The target is a Sua5/YciO/YrdC/YwlC family protein from Campylobacter, possibly a single domain of it.

Target sequence: MIILVQTDTTAGFASKDLKEINEAKNRPVNTPCLITLSKFSVLKDFVRVPAKFKNFARRTKKTTIIYPNKKSFRVVQNGEYAKFLDEIKWCYSSSANDHKKGFDLEFAKNRADVIADDKFFEAKPSRIVKISKTNMKIIRK

Starting minibinder: MKIFYKKGEIIIKEKGEPLEEAFKVPPNAPLSVIIEAIKKMTDEQKEEFLKFSNEFIEKKLKKN

Computed backbone of the complex, before any changes:
């Protein structure tokens, strides 16, 4: 199941299936993909959050965090996408575009099983930070 | 409950419910409508819904 949805950052594909997202984007099937979720408790099922950064991880907005296990997560606190995540707990999320290309609405619509709403807009992508037990590095502002 | 694809709609049919009365998620439903449909599902039904893929999309993915 691929759902085209306006996320907390930009229009994206949402799925529980990593292979389907990668195929929809024309990229290698094992390409690592961001996981989005709405509850910090759900995040703790995937990774051990370094104690120094627990409050940051819980409260930061529109920020993707690369954890020490090299996996990427974003906690989405508010909005309709957060309400969706409340019901499904988590999903893989990726911008709804062809690999390394800009957003094309026809491309996005043709790759989804479900199109959530008919209005999609480009928005600033999430900030990306990488954390260790003690340090944070900004990857994308 | 059965989840199946018909004419670009995802149809959520309860046992013994006629198809005409079944809950339908149109392909362009607002996210709020999709959320409300998911809220009515059990955990087993949510799992089945979230792994569902329509034949049209499967054909497009196979051409890649």
């Amino acid at each position: 199941m691929i759902i085209l949805v306006q996320t907390d950052t930009t229009a994206g594909f949402a799925s529980k299936d990593l292979k389907e997202i990668n195929e929809a984007k024309n990229r290698p099937v094992n390409t690592p993909c961001l996981i989005t979720l709405s509850k910090f408790s759900v995040l703790k099922d995937f990774v051990r959050v370094p104690a120094k950064f627990k409050n940051f991880a819980r409260r930061t907005k529109k920020t993707t965090i690369i954890y020490p296990n090299k996996k990427s997560f974003r906690v989405v606190q508010n909005g309709e996408y957060a309400k969706f995540l409340d019901e499904i707990k988590w999903c893989y999320s990726s911008s709804a575009n062809d690999h390394k290309k800009g957003f094309d609405l026809e491309f996005a619509k043709n790759r989804a099983d479900v199109i959530a709403d008919d209005k999609f807009f480009e928005a600033k992508p999430s900030r990306i930070v990488k954390i260790s037990k003690t340090n944070m590095k900004i990857i994308r502002k | 409950m059965k989840i199946f694809y018909k004419k670009g709609e995802i149809i959520i049919k309860e046992k013994g419910e006629p198809l005409e009365e079944a809950f339908k998620v149109p392909p362009n439903a607002p996210l709020s409508v999709i959320i409300e449909a998911i809220k009515k599902m059990t955990d087993e039904q949510k799992e089945e819904f979230l792994k569902f893929s329509n034949e049209f999309i499967e054909k497009k993915l196979k051409k890649n």

All structures and binding outcomes here came from computation rather than experiment.

## Design 1

Phe49Tyr/Lys51Asp/Asn64Asp left predicted affinity about the same. In the binder's second helix, Tyr49 rested against target Met1 as Phe49 had, so the added hydroxyl seemed tolerated. Position 51 only brushed the target before and after, and position 64 made no lasting contact. Binder Phe52 lost its backbone hydrogen bond to Met1. The starting design remained the template, the base for further swaps.

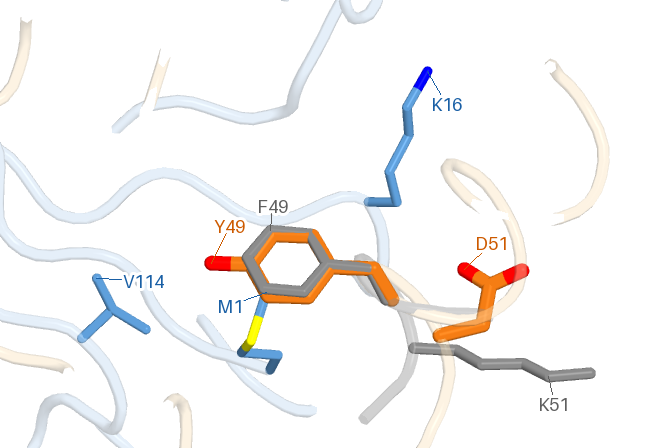
Phe49Tyr and Lys51Asp near target Met1, Lys16 and Val114, with old side chains gray, new ones orange and target residues blue. The close-ups each come from a single predicted structure, whose polar contacts are dashed; the text goes by what most predictions agree on, which may be fewer bonds.

## Design 2

Ile10Val/Lys39Gly/Leu50Gly underperformed the template in silico. Gly50 kept the backbone hydrogen bond to target Met1 but had no side chain to replace leucine's packing against Lys16 and Ile88. Gly39, in the first helix, hardly reached target Glu87, where lysine had rested. The binder shifted, and new contacts, including its Val10 with target Met1, did not compensate. Lost packing probably contributed, as may glycine's tendency to loosen helices.

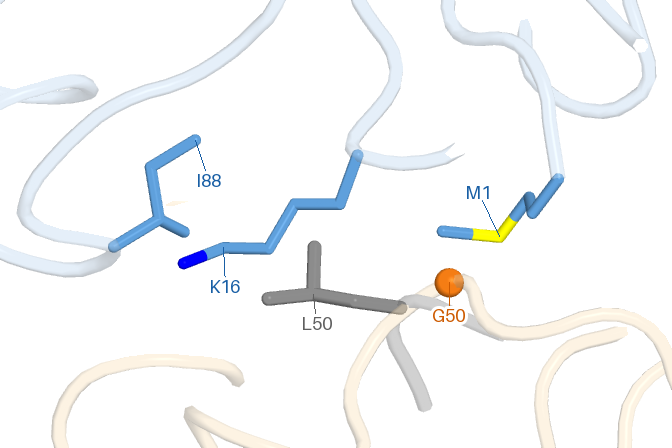
Leu50Gly beside target Met1, Lys16 and Ile88.

## Design 3

With Ala29Leu/Ile35Ser/Ser53Asp, the modelled interface deteriorated sharply, and the binder could not be placed reliably. In the template, loop residue Ala29 had formed a backbone hydrogen bond with target Asp117, while Ile35 in the first helix lay against target Lys83 and Phe84. Leucine may have crowded the loop, and serine offered little nonpolar surface. Asp53 also put negative charge near target Glu20 and Asp113.

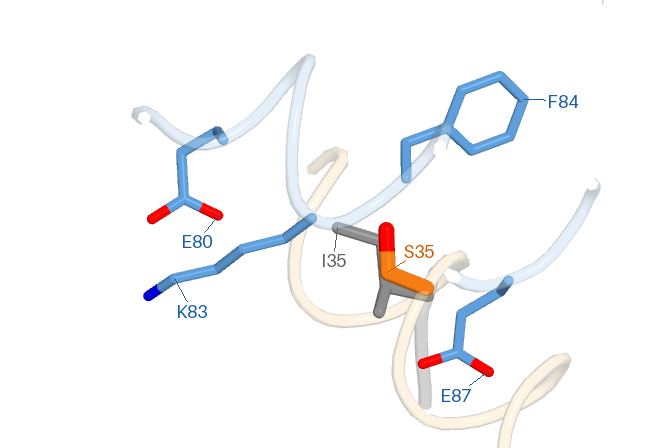
Ile35Ser beside target Glu80, Lys83, Phe84 and Glu87.

## Design 4

Leu31Lys/Lys46Arg was predicted to bind far worse. No dependable complex emerged. Leu31, in the first helix, had nestled among target Val5, Glu80, Phe84 and Ala116, a largely nonpolar site where burying a charge would be costly. Lys46, in the second helix, had formed a salt bridge with target Glu87 and a hydrogen bond to its backbone. Arginine preserved that charge, making Leu31Lys the likelier cause.

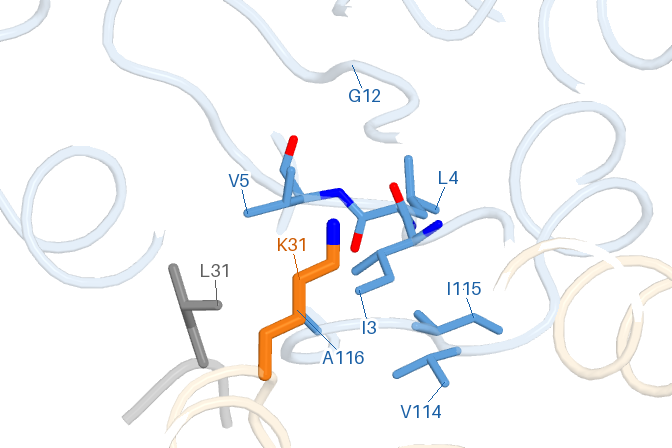
Leu31Lys, overlaid on the template's pose, near target Ile3, Val5, Val114 and Ala116.

## Design 5

Ile35Met/Phe49Trp was computed to be strongly unfavorable, leaving the binding mode uncertain. Both swaps stayed hydrophobic but changed shape. Flexible methionine may have fitted target Lys83 and Phe84 less well than branched isoleucine. Tryptophan may have been too bulky beside target Met1, although tyrosine had been tolerated there.

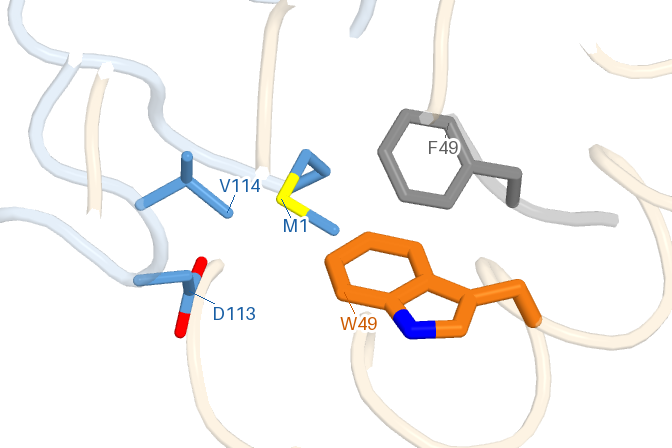
Phe49Trp, overlaid on the template's pose, near target Met1, Asp113 and Val114.

## Design 6

Predicted affinity was much lower for Leu50Gln/Lys60Leu, which had no convincing docked position. Lys60, in the binder's third helix, had made no lasting target contact, so suspicion fell on position 50. A polar amide probably substituted poorly for leucine against target Ile88 and the hydrocarbon portion of Lys16.

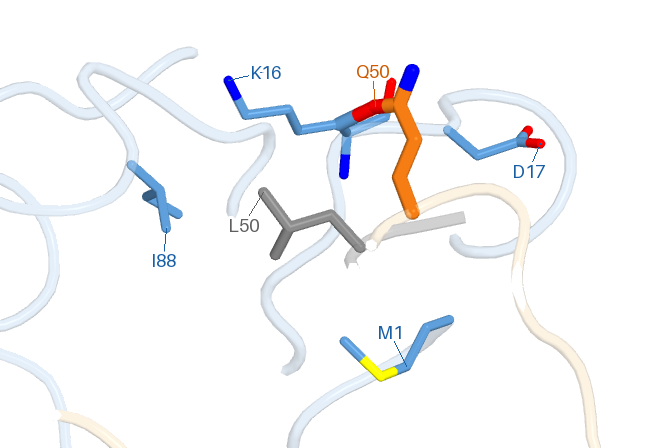
Leu50Gln beside target Met1, Lys16, Asp17 and Ile88.

## Design 7

Ala29Gly/Leu50Met outperformed the template in silico by a wide margin. Gly29 kept the backbone hydrogen bond to target Asp117 and added one to Ile115, perhaps because glycine let the loop settle closer to the target's strand. Met50 retained leucine's contacts and also packed against target Met1 and Ile3, suggesting that a longer, flexible nonpolar chain filled this site better. Either swap could have driven the gain, and both entered the new template.

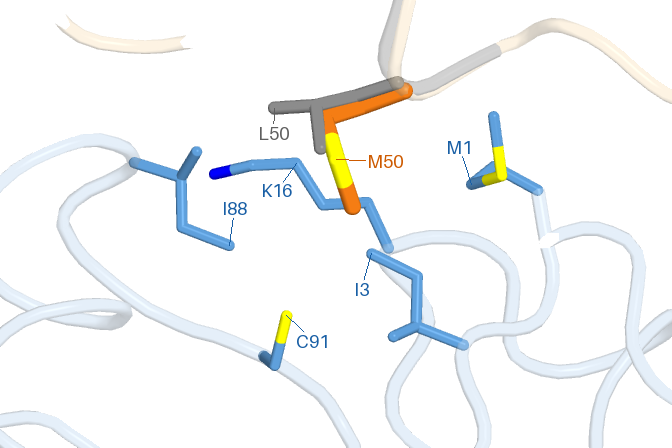
Leu50Met among target Met1, Ile3, Lys16, Ile88 and Cys91.

## Design 8

Lys51Met/Phe52Leu underperformed the new template markedly in silico. Met51 leaned on target Lys16 and Asp17, whereas lysine had only grazed the target. In the following loop, Leu52 kept phenylalanine's packing and backbone hydrogen bond with target Met1. Binder Met50 lost its packing against Met1, and binder Asn54 moved its backbone hydrogen bond from target Asp113 to Glu20. These modest changes did not clearly explain so large a drop.

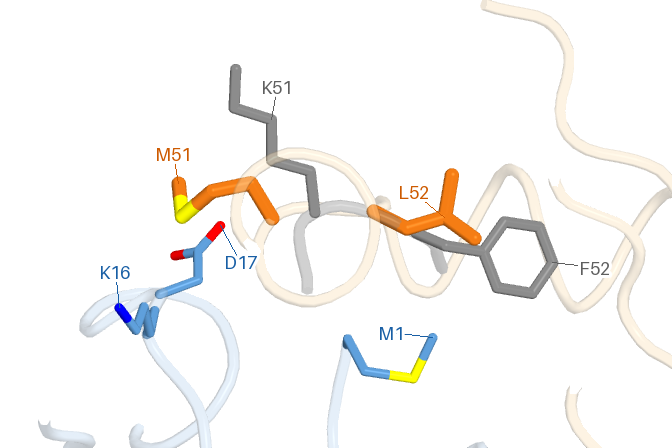
Lys51Met and Phe52Leu near target Met1, Lys16 and Asp17.

## Design 9

The modelled interface deteriorated severely with Leu31Asn/Leu61Gln, and no trustworthy placement was found. Both swaps exchanged leucine for a polar amide. Leu31 had occupied the site around target Val5, Phe84 and Ala116, while Leu61 in the third helix had touched target Arg111. Together with design 4, this suggested that position 31 needed a hydrophobic side chain, though neither design changed it alone.

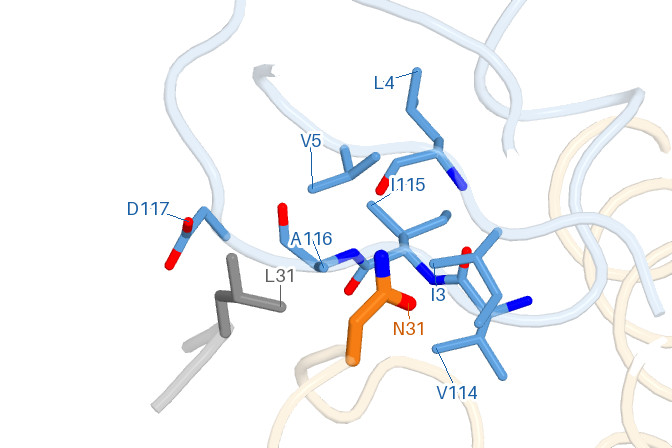
Leu31Asn, overlaid on the template's pose, near target Ile3, Val5, Ala116 and Asp117.

## Design 10

Gly29Ile/Met50Ile/Asn54Gly was computed to be highly unfavorable, with no reliable bound structure. Like leucine earlier, a bulky residue at 29 may have hindered backbone pairing with target Ile115 and Asp117. Isoleucine at 50 was shorter than methionine and branched near the backbone, so it may have missed target Ile3. Gly54 could have loosened the loop whose backbone had bonded to target Asp113.

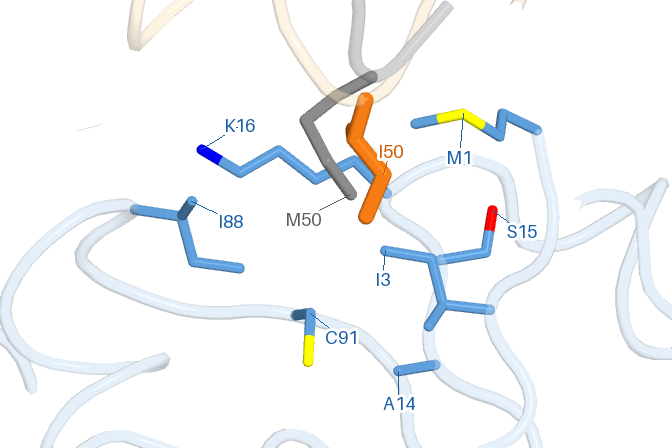
Met50Ile among target Met1, Ile3, Lys16 and Ile88.

## Design 11

Lys39Arg/Met50Glu/Phe52Lys was predicted to bind much worse, and its position on the target was unresolved. Arg39 conserved the charge beside target Glu87. The other swaps put charges where hydrophobic side chains had enclosed target Met1. Even with target Lys16 nearby, Glu50 probably suited the surface of Ile3 and Ile88 poorly.

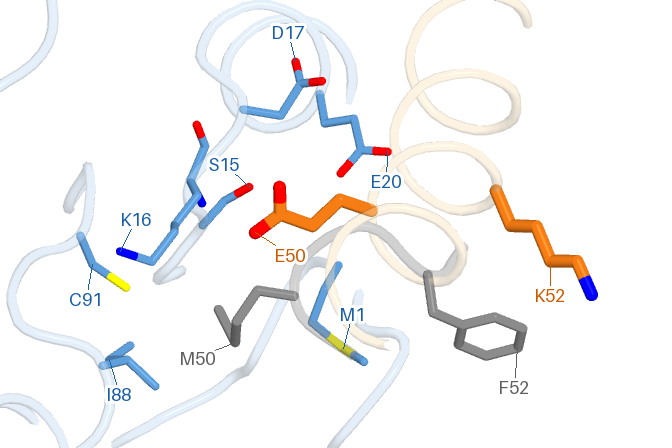
Met50Glu and Phe52Lys, overlaid on the template's pose, near target Met1, Lys16, Glu20 and Ile88.

## Design 12

For Ser32Thr/Lys39Arg/Phe52Val, predicted affinity was far lower. The binder found no well-defined position. Ser32, in the first helix, had only skimmed target Glu80, and Lys39 had rested on Glu87. Valine may have been too short to cover target Met1 as Phe52 did, but the two conservative swaps could not be cleared.

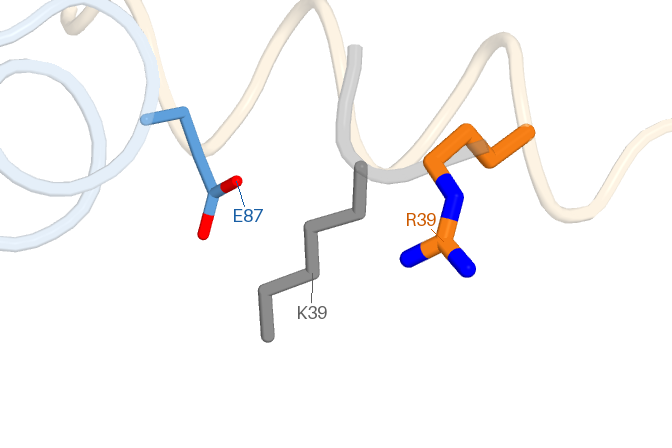
Lys39Arg, overlaid on the template's pose, beside target Glu87.

## Design 13

Pro27Ile/Met50Phe/Ser53Val underperformed heavily in silico and gave no credible complex. Loop residue Pro27 had bonded to target Ile115 through its backbone, which isoleucine could also do, and Ser53 had been peripheral. A rigid ring at 50 may not have fitted between target Met1, Ile3, Lys16 and Ile88, suggesting that shape mattered there as well as hydrophobicity.

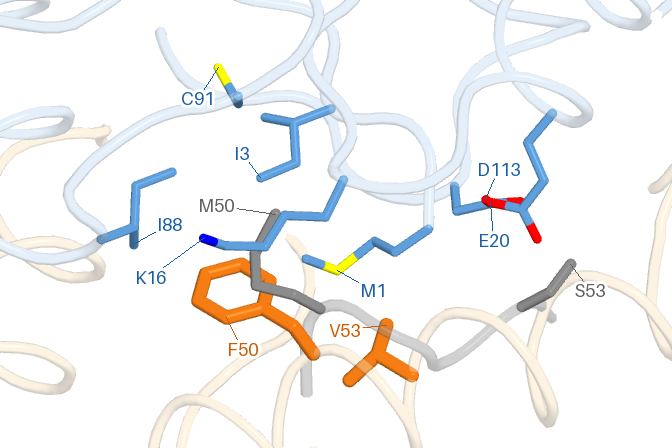
Met50Phe and Ser53Val near target Met1, Ile3, Lys16, Glu20, Ile88 and Asp113.

## Design 14

Phe52Lys/Lys60Glu was computed to be very unfavorable. Lys52 formed a salt bridge with target Asp113 but gave up both packing and backbone hydrogen bonding with Met1. Binder Met50 also stopped packing against Met1, and binder Asn54 lost its backbone bond to Asp113. Position 60 lost only a glancing contact with target Asn110. The salt bridge apparently could not repay the losses around Met1.

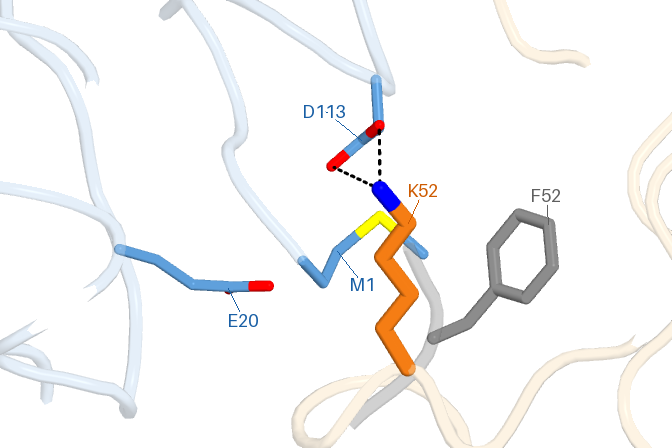
Phe52Lys near target Met1, Glu20 and Asp113.

## Design 15

The modelled interface improved with Pro27Ile/Asn28Gln/Phe52Met, and this design became the template. Ile27 kept the backbone hydrogen bond to target Ile115, and Gln28 lay against that residue as asparagine had. Met52 preserved both packing and backbone bonding with target Met1, although binder Met50 lost its own bond there. Binder Asn54 gained packing with target Ile2 and Glu20 and moved its backbone bond from Asp113 to Glu20. A similar move had accompanied the drop in design 8, so the contacts did not pinpoint the gain.

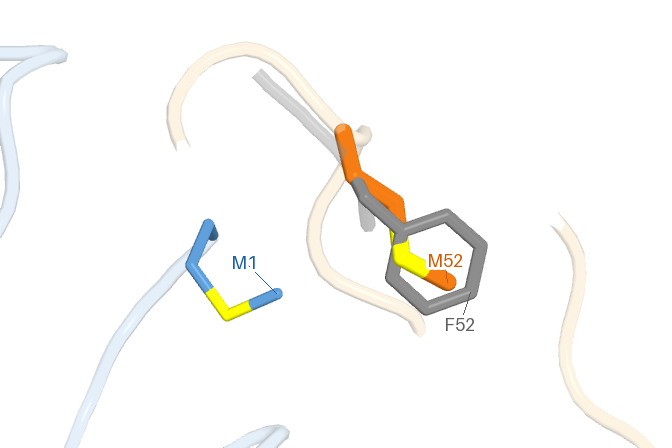
Phe52Met beside target Met1.

## Design 16

Gln28Met/Ser32Ile was predicted to bind far worse than the template, and the binder no longer docked convincingly. Gln28 had rested on target Ile115, while Ser32 had just reached Glu80. Both swaps replaced polar residues with hydrophobic ones. As in design 12, a branched side chain at 32 may have been awkward, but the earlier contacts offered no firm explanation.

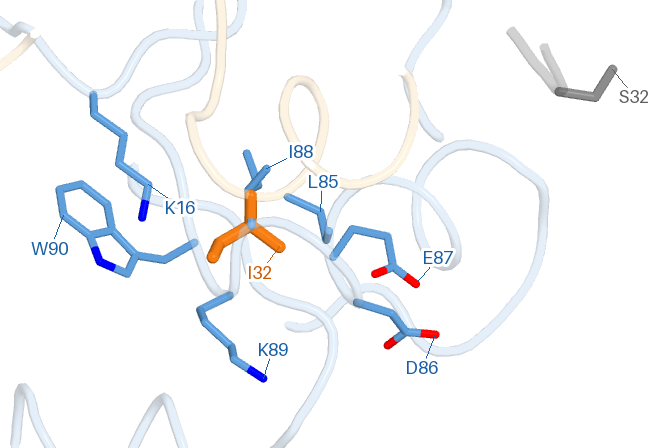
Ser32Ile, overlaid on the template's pose, with target Lys16 and residues Leu85 to Trp90.

## What this target wants from a binder

Design 15 was the best overall. It carried Pro27Ile/Asn28Gln/Ala29Gly/Leu50Met/Phe52Met, had a confidently modelled interface and was predicted to bind far better than the starting design.

Final sequence: MKIFYKKGEIIIKEKGEPLEEAFKVPIQGPLSVIIEAIKKMTDEQKEEFMKMSNEFIEKKLKKN

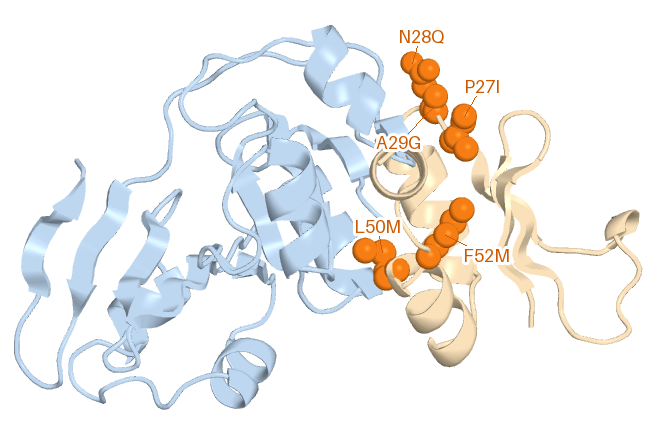
The final complex, with the target pale blue, the binder pale orange and side chains that differ from the start shown as orange spheres.

Because swaps always came in groups, preferences at single positions remained inferences. The predictions favored backbone pairing between binder residues 27 to 29 and target Ile115 and Asp117, with glycine at 29. They favored a hydrophobic face on the first helix, where Leu31, Ile34, Ile35 and Ile38 covered target Val5, Phe84, Val114 and Ala116, with Lys39 and Lys46 beside target Glu87. Around target Met1, they favored phenylalanine or tyrosine at 49 and flexible, nonpolar methionines at 50 and 52, with Met50 reaching Ile3 and Ile88. Binder Asn54 supplied hydrogen bonds to target Glu20, Arg111 and Asp113.

The predictions argued against bulk at 29, polar or charged residues at 31 and 50, and glycine, isoleucine or phenylalanine at 50. Branched residues at 32, serine or methionine at 35, tryptophan at 49, and leucine, valine or lysine at 52 also appeared only in designs with much lower predicted affinity.